# Mutations in a nanobody modelled against a Solirubrobacter receiver domain

The target was a response regulator receiver domain-containing protein from Solirubrobacter, and the sequence used may represent a single domain of it. The site was a largely helical surface with exposed nonpolar side chains, bordered by polar and charged residues.

Target sequence: MPELPSALVVDDDPVSLMLLSAWATGAGLKPATATDGLQAHRILLSGLKPAVIVTDIEMPKLDGHALIKRVRENVALSTIPVIVVSSQPPEDEHEADHWFGKGDSARVTSVLRAVAAAAG

Starting nanobody (VHH) sequence: QVQLQESGGGSVQAGGSLTLSCAASGYGVRIYAMGWFRQAPGKENEGVAAIDLDDGLTTYADSVKGRFTISRDNAKDTVYLRMNSLKPEDTAIYYCASVSLDLRRREPERYWGQGTQVTVSS

Folding the sequences together gives this model.
Amino acid sequence: MPELPSALVVDDDPVSLMLLSAWATGAGLKPATATDGLQAHRILLSGLKPAVIVTDIEMPKLDGHALIKRVRENVALSTIPVIVVSSQPPEDEHEADHWFGKGDSARVTSVLRAVAAAAG
Amino acid sequence: QVQLQESGGGSVQAGGSLTLSCAASGYGVRIYAMGWFRQAPGKENEGVAAIDLDDGLTTYADSVKGRFTISRDNAKDTVYLRMNSLKPEDTAIYYCASVSLDLRRREPERYWGQGTQVTVSS
């Protein structure tokens, strides 16, 4: 059977992370989870090639901005779509492909579905 | 549409117990996970507990581990949050949340209840 495309979901709130993982599953993606940017980066370096990264910004150890920077700096990872879901408004100079508020469920879902369809 | 109905909130003395329930309803939906969040005055919304409805795994905020228990009924349409050894700092509005798919639209969404007040007096 064909494997579902992966989503790397990153959030330091474990309850939010579980719900975000379920959200990715419902969109047709296979979630991989990380509780901070450092763990997320290690998962990417271990060989996971996700179709999308969904991340919070405020996280311990390695925050979302630093994670995105490392993704963009690595040629093998640099084109992976990155979605930020944050309570803060978009910063003027961010490197994410999308930045959505936590109440922006429909727009997040639309992007996740589009990514799942394109990867399949 | 998914509708979430919370119940069980109220006032209790410190050391007491309350159980919250959240019933999810809607035709043609699949529920992937349900959980509880809370917001105290002047504080950010924080996750309290969640349960994955496919495999039954649970997760908790560190601040409530050992005191709160999330569970579900056999039909997986209702989740409960049993809150023991309540402290004044547990005072907050508690919101139920679900991640569910409306099968007609085939898009997953996160849904929120209206919230129920829990007040813990010292």

Residues were numbered sequentially along each chain, without an antibody numbering scheme. All structures and outcomes described here were computed predictions, and none was checked by experiment.

In the starting model, nanobody framework residue Phe37 rested on target Val15 and Leu19, and the backbone of Gly47 hydrogen-bonded to target Asp13. In CDR2, Ala50, Asp52 and Thr59 gathered around target Met18, while Tyr32 of CDR1 lay on target Thr25 and Gly26. CDR3 covered target Trp23 and its surroundings through Val99, Pro108 and Arg110. Each variant was built from the best design available at that point, called the working design, and compared with it.

## CDR3 near target Trp23, and the CDR2 rim

The Glu109Tyr variant, set against the starting design, was predicted to be a far weaker binder. Nanobody Glu109 had only grazed target Trp23, and with tyrosine in its place the complex could not be modelled reliably. So slight an original contact did not explain the size of the loss. The starting sequence remained the working design.

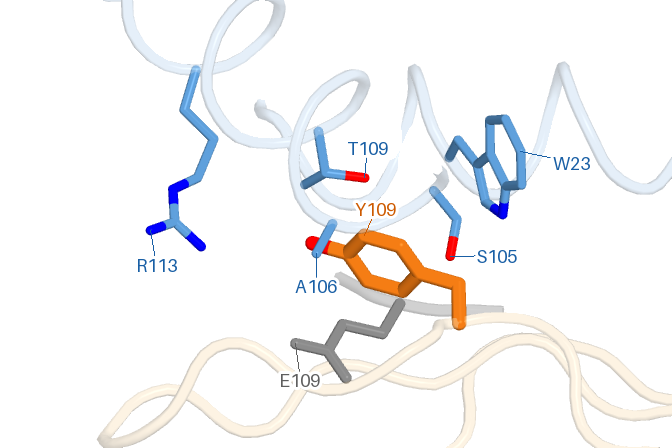
Glu109Tyr is shown with the old side chain in gray, the new one in orange, and target Trp23, Ser105, Ala106, Thr109 and Arg113 in blue. Throughout, dashed lines are the polar contacts of just the one model drawn; the text follows the consensus of the predictions, so the two can differ.

For Arg110Tyr, the comparison with the working design gave better predicted binding. Arginine had rested on target Trp23 alone, whereas tyrosine lay against both Trp23 and Leu19. An uncharged ring probably suited this nonpolar patch better than a charged guanidinium group. Elsewhere, nanobody Glu44 came close to the like-charged target Glu58, which evidently did not cancel the gain. Arg110Tyr was carried forward.

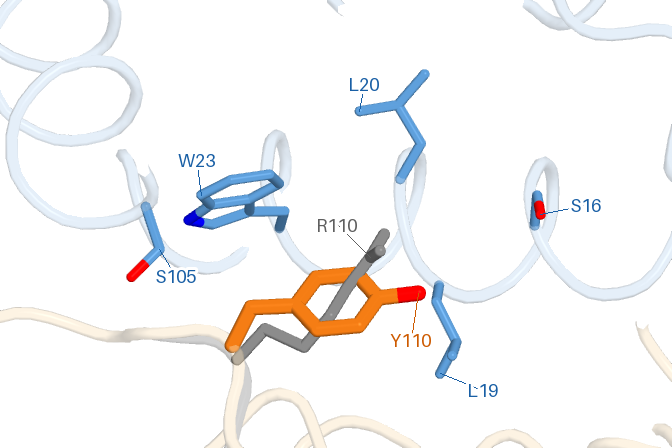
Arg110Tyr is shown beside target Ser16, Leu19, Leu20, Trp23 and Ser105.

The variant combining Asp54Lys and Glu109Tyr was expected to bind more tightly than the working design. In CDR2, Asp54 had made no lasting target contact, and lysine only brushed target Thr25. Glu109 had skimmed target Trp23, Ser105, Ala106 and Thr109, whereas tyrosine settled onto Ala106. Nanobody Ala50 lost its packing against target Met18. Because Glu109Tyr had fared badly in the starting sequence, its effect seemed to depend on context, perhaps on the neighbouring Tyr110 or on Lys54. Neither mutation could be credited separately, and both were carried forward.

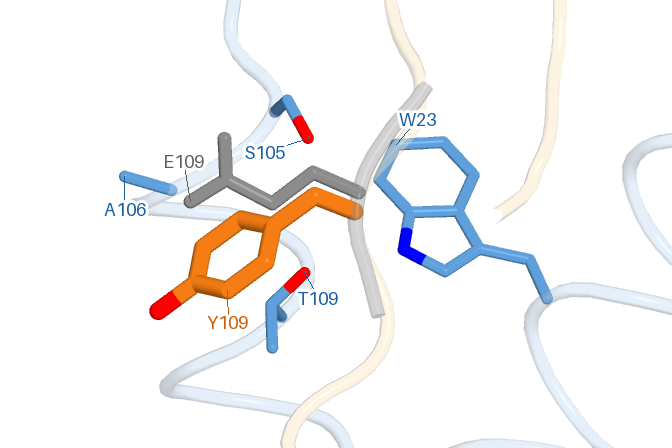
Glu109Tyr is shown beside target Trp23, Ser105, Ala106 and Thr109.

## Along the target helix from Val15 to Gly26

With Ala50Ser and Val99Met together, predicted affinity was far lower than that of the working design. Ala50 had contacted target Val15, and Val99 had nestled among target Leu19, Ala22 and Trp23. The variant yielded no dependable binding geometry. A hydroxyl beside a nonpolar residue, or a longer side chain in a space that valine already filled, could have been responsible. Neither mutation was kept.

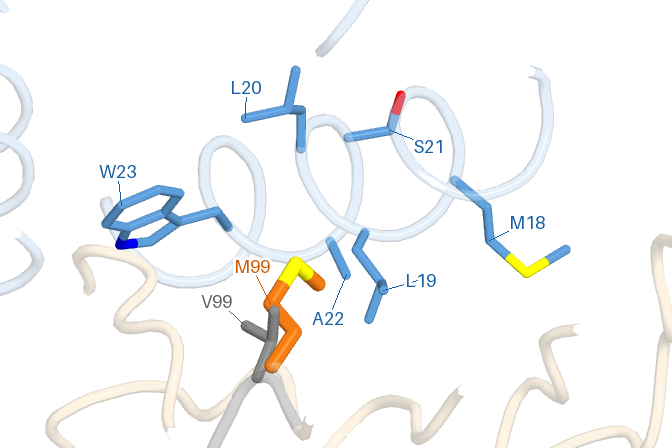
Val99Met is shown with the variant superposed on the earlier design's pose, beside target residues Met18 to Trp23.

The Ile51Met and Thr59Trp variant, set against the working design, was modelled as a far weaker binder. Ile51 had made glancing contact with target Met18, and methionine made no consistent contact at all. Thr59 had bridged target Val15 and Met18, whereas tryptophan lay on Met18, Ser21 and Ala22, with the nanobody docked differently. The large indole may not have fitted the original arrangement, although its effect was not isolated. Both mutations were discarded.

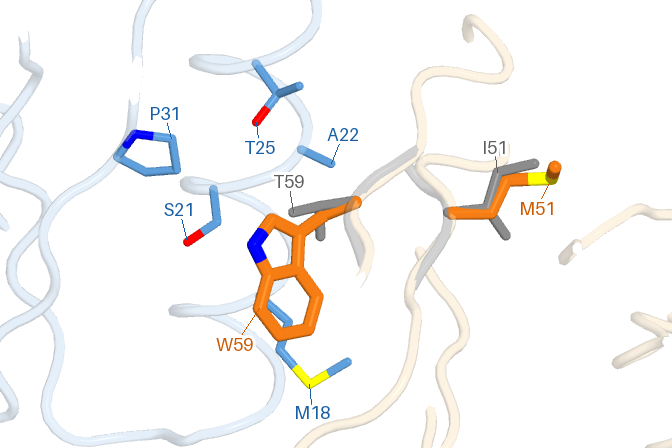
Thr59Trp and Ile51Met are shown with the old binder superposed on the new pose, near target Met18, Ser21, Ala22, Thr25 and Pro31.

For Tyr32Phe with Leu57Asn, the comparison with the working design gave roughly equivalent predicted binding. Phenylalanine kept the tyrosine's packing against target Gly26 but not against Thr25. Leu57 had rested on target Met18, which asparagine scarcely reached. Unless the two effects cancelled, neither the Tyr32 hydroxyl nor the Leu57 contact contributed much. The working design was unchanged.

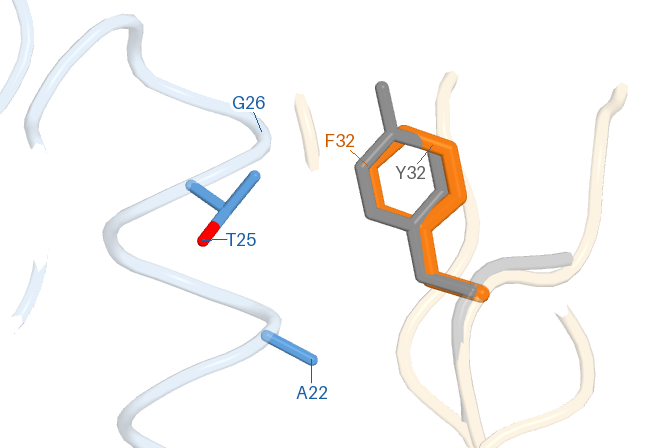
Tyr32Phe is shown beside target Ala22, Thr25 and Gly26.

## The patch around target Leu19 and Trp23

The Tyr110Thr variant was expected to bind far less tightly than the working design. In that design, Tyr110 spanned target Leu19 and Trp23 and formed a backbone hydrogen bond with target Ser105. Threonine still lay against Trp23 and gained a hydrogen bond to it, but lost the Leu19 and Ser105 contacts. Packing was also lost between nanobody Phe37 and target Ser16, and between nanobody Ala50 and target Val15. A short polar side chain apparently could not cover the patch, and Tyr110 was retained.

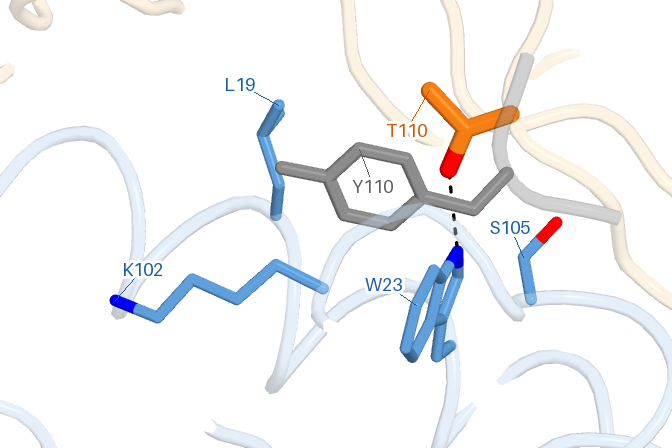
Tyr110Thr is shown beside target Leu19, Trp23, Lys102 and Ser105.

The predicted affinity of the Tyr110Met variant was about the same as that of the working design. Methionine reproduced the packing against target Leu19 and Trp23 and the backbone hydrogen bond with Ser105. Together with the results for arginine and threonine, this suggested that the position needed a largely nonpolar side chain able to reach Leu19, with or without an aromatic ring. The working design kept its tyrosine.

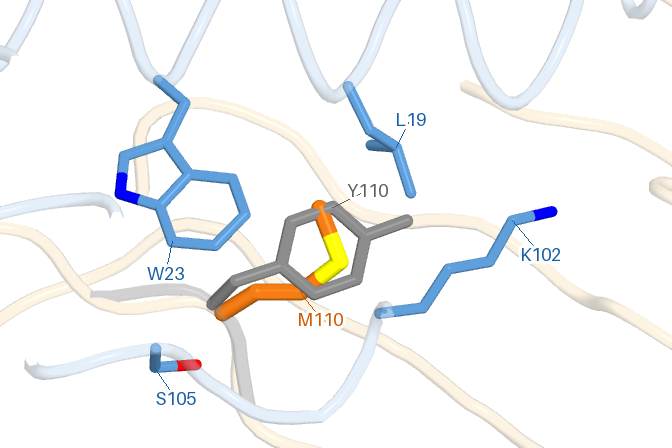
Tyr110Met is shown beside target Leu19, Trp23, Lys102 and Ser105.

The Gly35Asp variant, set against the working design, was predicted to be a far weaker binder. Nanobody Gly35 had been in marginal contact with target Leu19, and the aspartate variant could not be placed on the target with confidence. The mutation probably forced both bulk and an unpaired charge into a confined, nonpolar space, although it could also have disturbed the nanobody's own fold. Glycine was retained.

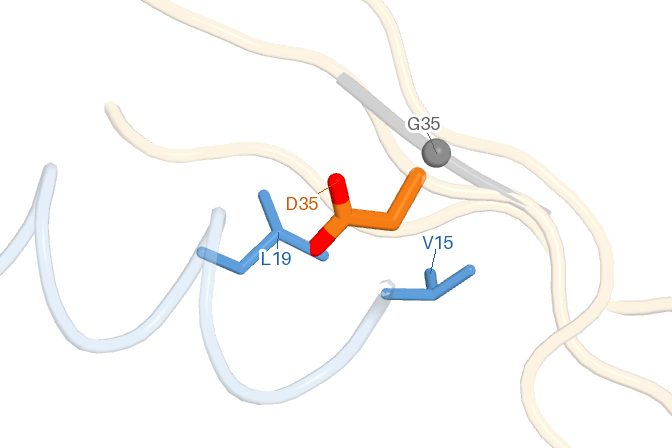
Gly35Asp is shown with the variant superposed on the earlier design's pose, near target Val15 and Leu19.

## Around target Met18 and Gly26

For Thr58Ser with Thr59Leu, the comparison with the working design gave far worse predicted binding. Thr58 had only skirted target Met18, while Thr59 had sat against both Val15 and Met18. No reliable complex emerged for the variant. The closer involvement of Thr59 made its replacement the likelier cause, but the loss of either beta-branched threonine might have unsettled the local strand. Neither mutation was kept.

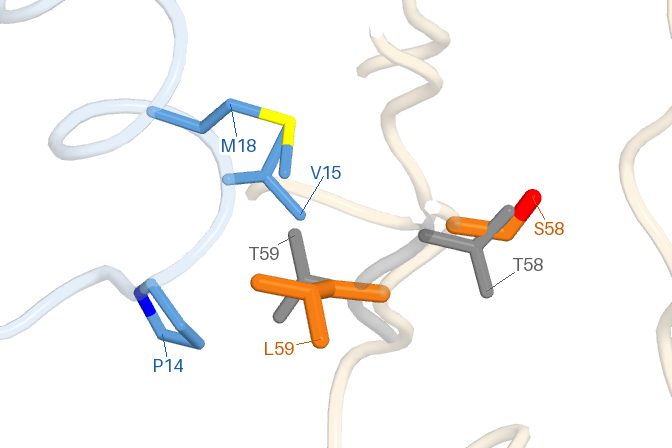
Thr59Leu and Thr58Ser are shown with the variant superposed on the earlier design's pose, near target Pro14, Val15 and Met18.

The variant carrying Leu57Ala and Leu101Phe was expected to bind more tightly than the working design. Alanine gave up most of the Leu57 contact with target Met18. In CDR3, Leu101 had barely reached target Gly26, whereas phenylalanine packed against it. Glycine leaves the helix backbone exposed, offering a surface on which a flat ring can lie. This was a plausible source of the gain, although no variant separated the two mutations. Both were carried forward.

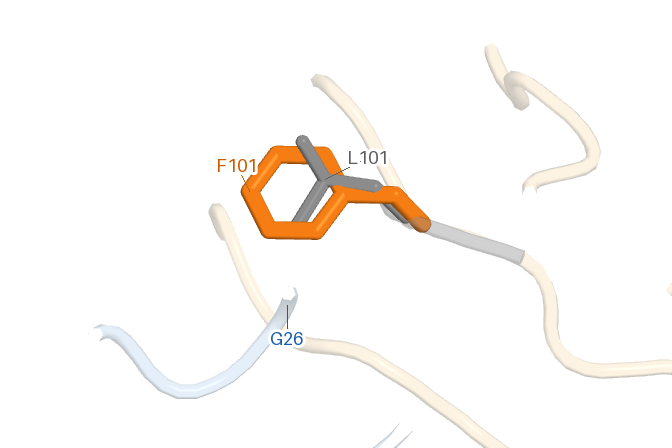
Leu101Phe is shown beside target Gly26.

The computed affinity of the Ile51Lys variant was about the same as that of the working design. Isoleucine and lysine alike made only faint contact with target Met18. The position probably contributed too little to the interface for the added charge to matter. Ile51 was retained.

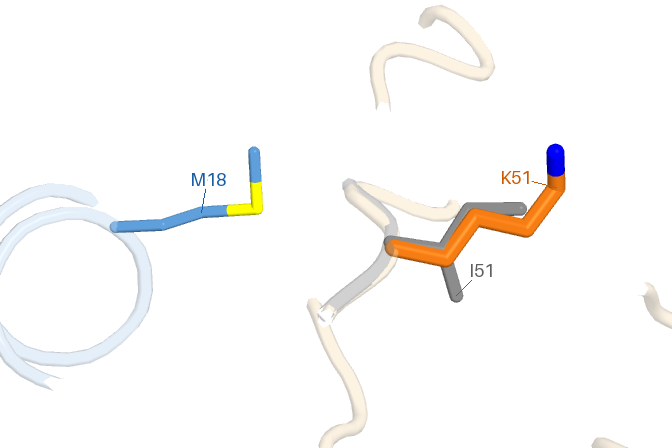
Ile51Lys is shown beside target Met18.

The Ala33Leu and Ala50Trp variant, set against the working design, was modelled as a far weaker binder. Ala33 had lightly touched target Leu19 and Ala22, and Ala50 had rested on target Val15. With both enlarged, no convincing docked arrangement was found. The target helix probably passed too close to accommodate one or both of the larger side chains. The alanines were retained.

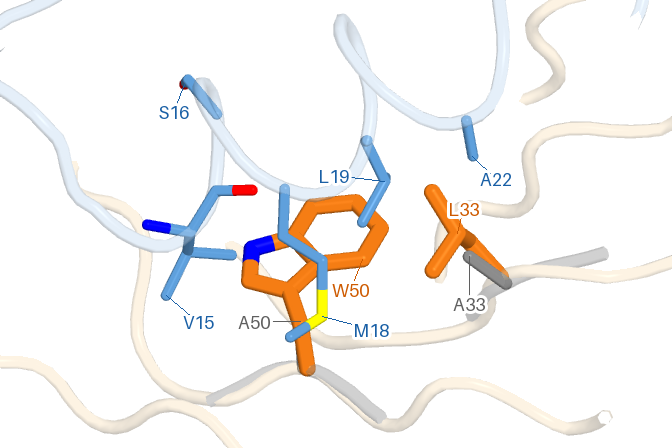
Ala50Trp and Ala33Leu are shown with the variant superposed on the earlier design's pose, near target Val15, Ser16, Met18, Leu19 and Ala22.

For Ala57Ile with Thr59Leu, the comparison with the working design gave far worse predicted binding. Isoleucine, despite its size, did not maintain even the slight contact of Ala57 with target Met18. Leu59 still lay on Met18 but exchanged target Val15 for Pro14. Every variant that replaced Thr59 had fared far worse, suggesting that compact threonine fitted particularly well against Val15 and Met18, although each also carried a second mutation. The working design was unchanged.

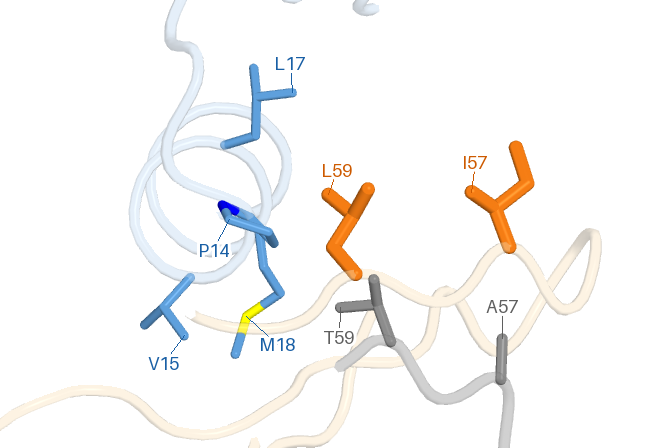
Thr59Leu and Ala57Ile are shown beside target Pro14, Val15, Leu17 and Met18.

## CDR3 between the target helices

With Pro108Phe and Tyr110Ile together, predicted affinity was far lower than that of the working design. Pro108 had fitted among target Trp23, Gly26, Ala27 and Thr109, whereas phenylalanine packed only against Gly26. Ile110 lay on target Trp23 and Ser105 but lacked the tyrosine's packing with Leu19, and nanobody Phe101 lost its packing with target Gly26. The backbone hydrogen bonds to target Thr109 and Ser105 survived, so the decline probably reflected a poorer fit of one or both side chains. Neither mutation was kept.

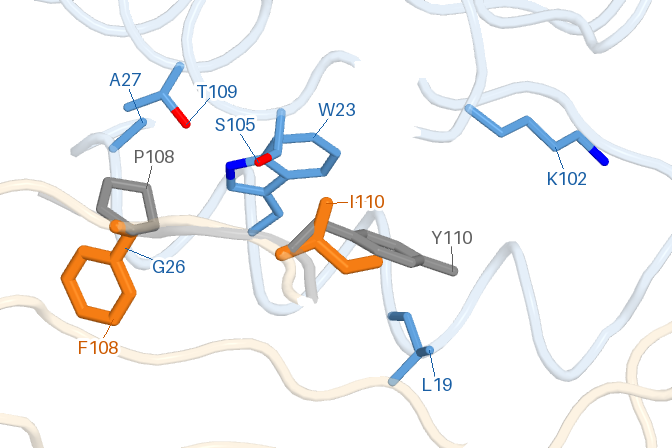
Pro108Phe and Tyr110Ile are shown beside target Leu19, Trp23, Gly26, Ala27, Lys102, Ser105 and Thr109.

## The interface as a whole

The best design carried Asp54Lys, Leu57Ala, Leu101Phe, Glu109Tyr and Arg110Tyr. It was predicted to bind far better than the starting nanobody, and its interface was modelled with confidence.

Final nanobody sequence: QVQLQESGGGSVQAGGSLTLSCAASGYGVRIYAMGWFRQAPGKENEGVAAIDLKDGATTYADSVKGRFTISRDNAKDTVYLRMNSLKPEDTAIYYCASVSFDLRRREPYYYWGQGTQVTVSS

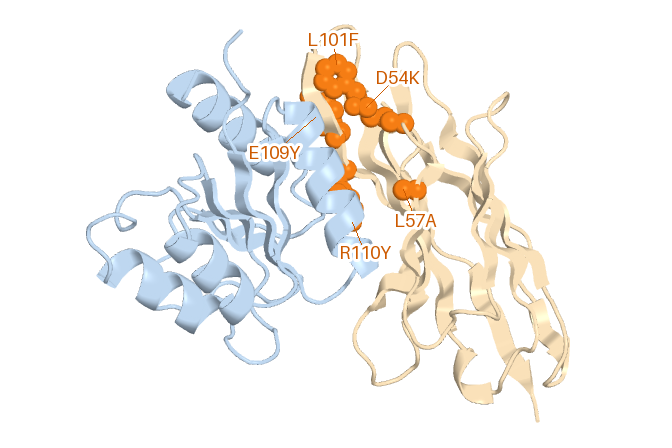
The whole final complex is shown with the target in pale blue, the binder in pale orange, and the side chains that differ from the start as orange spheres.

The predictions favored close nonpolar coverage of the target helix from Val15 to Ala27. Nanobody Phe37, Ala50, Asp52 and Thr59 covered the Val15 and Met18 end, while compact Val99 and Pro108 fitted around target Trp23. The clearest preference was at nanobody position 110, for a long, uncharged side chain such as tyrosine or methionine that spanned target Leu19 and Trp23. Aromatic rings at positions 101 and 109 lay over the small target residues Gly26 and Ala106, although each was favored only alongside another mutation. Backbone hydrogen bonds to target Asp13, Ser105 and Thr109, and a salt bridge from nanobody Glu107 to target Arg113, bordered this core.

The predictions also favored keeping nanobody Gly35 and, on the evidence of paired mutations, the modest size of Ala33, Ala50, Thr59, Val99 and Pro108. They argued against adding bulk or polarity at these close-fitting positions, and against a side chain at position 110 too short to reach target Leu19.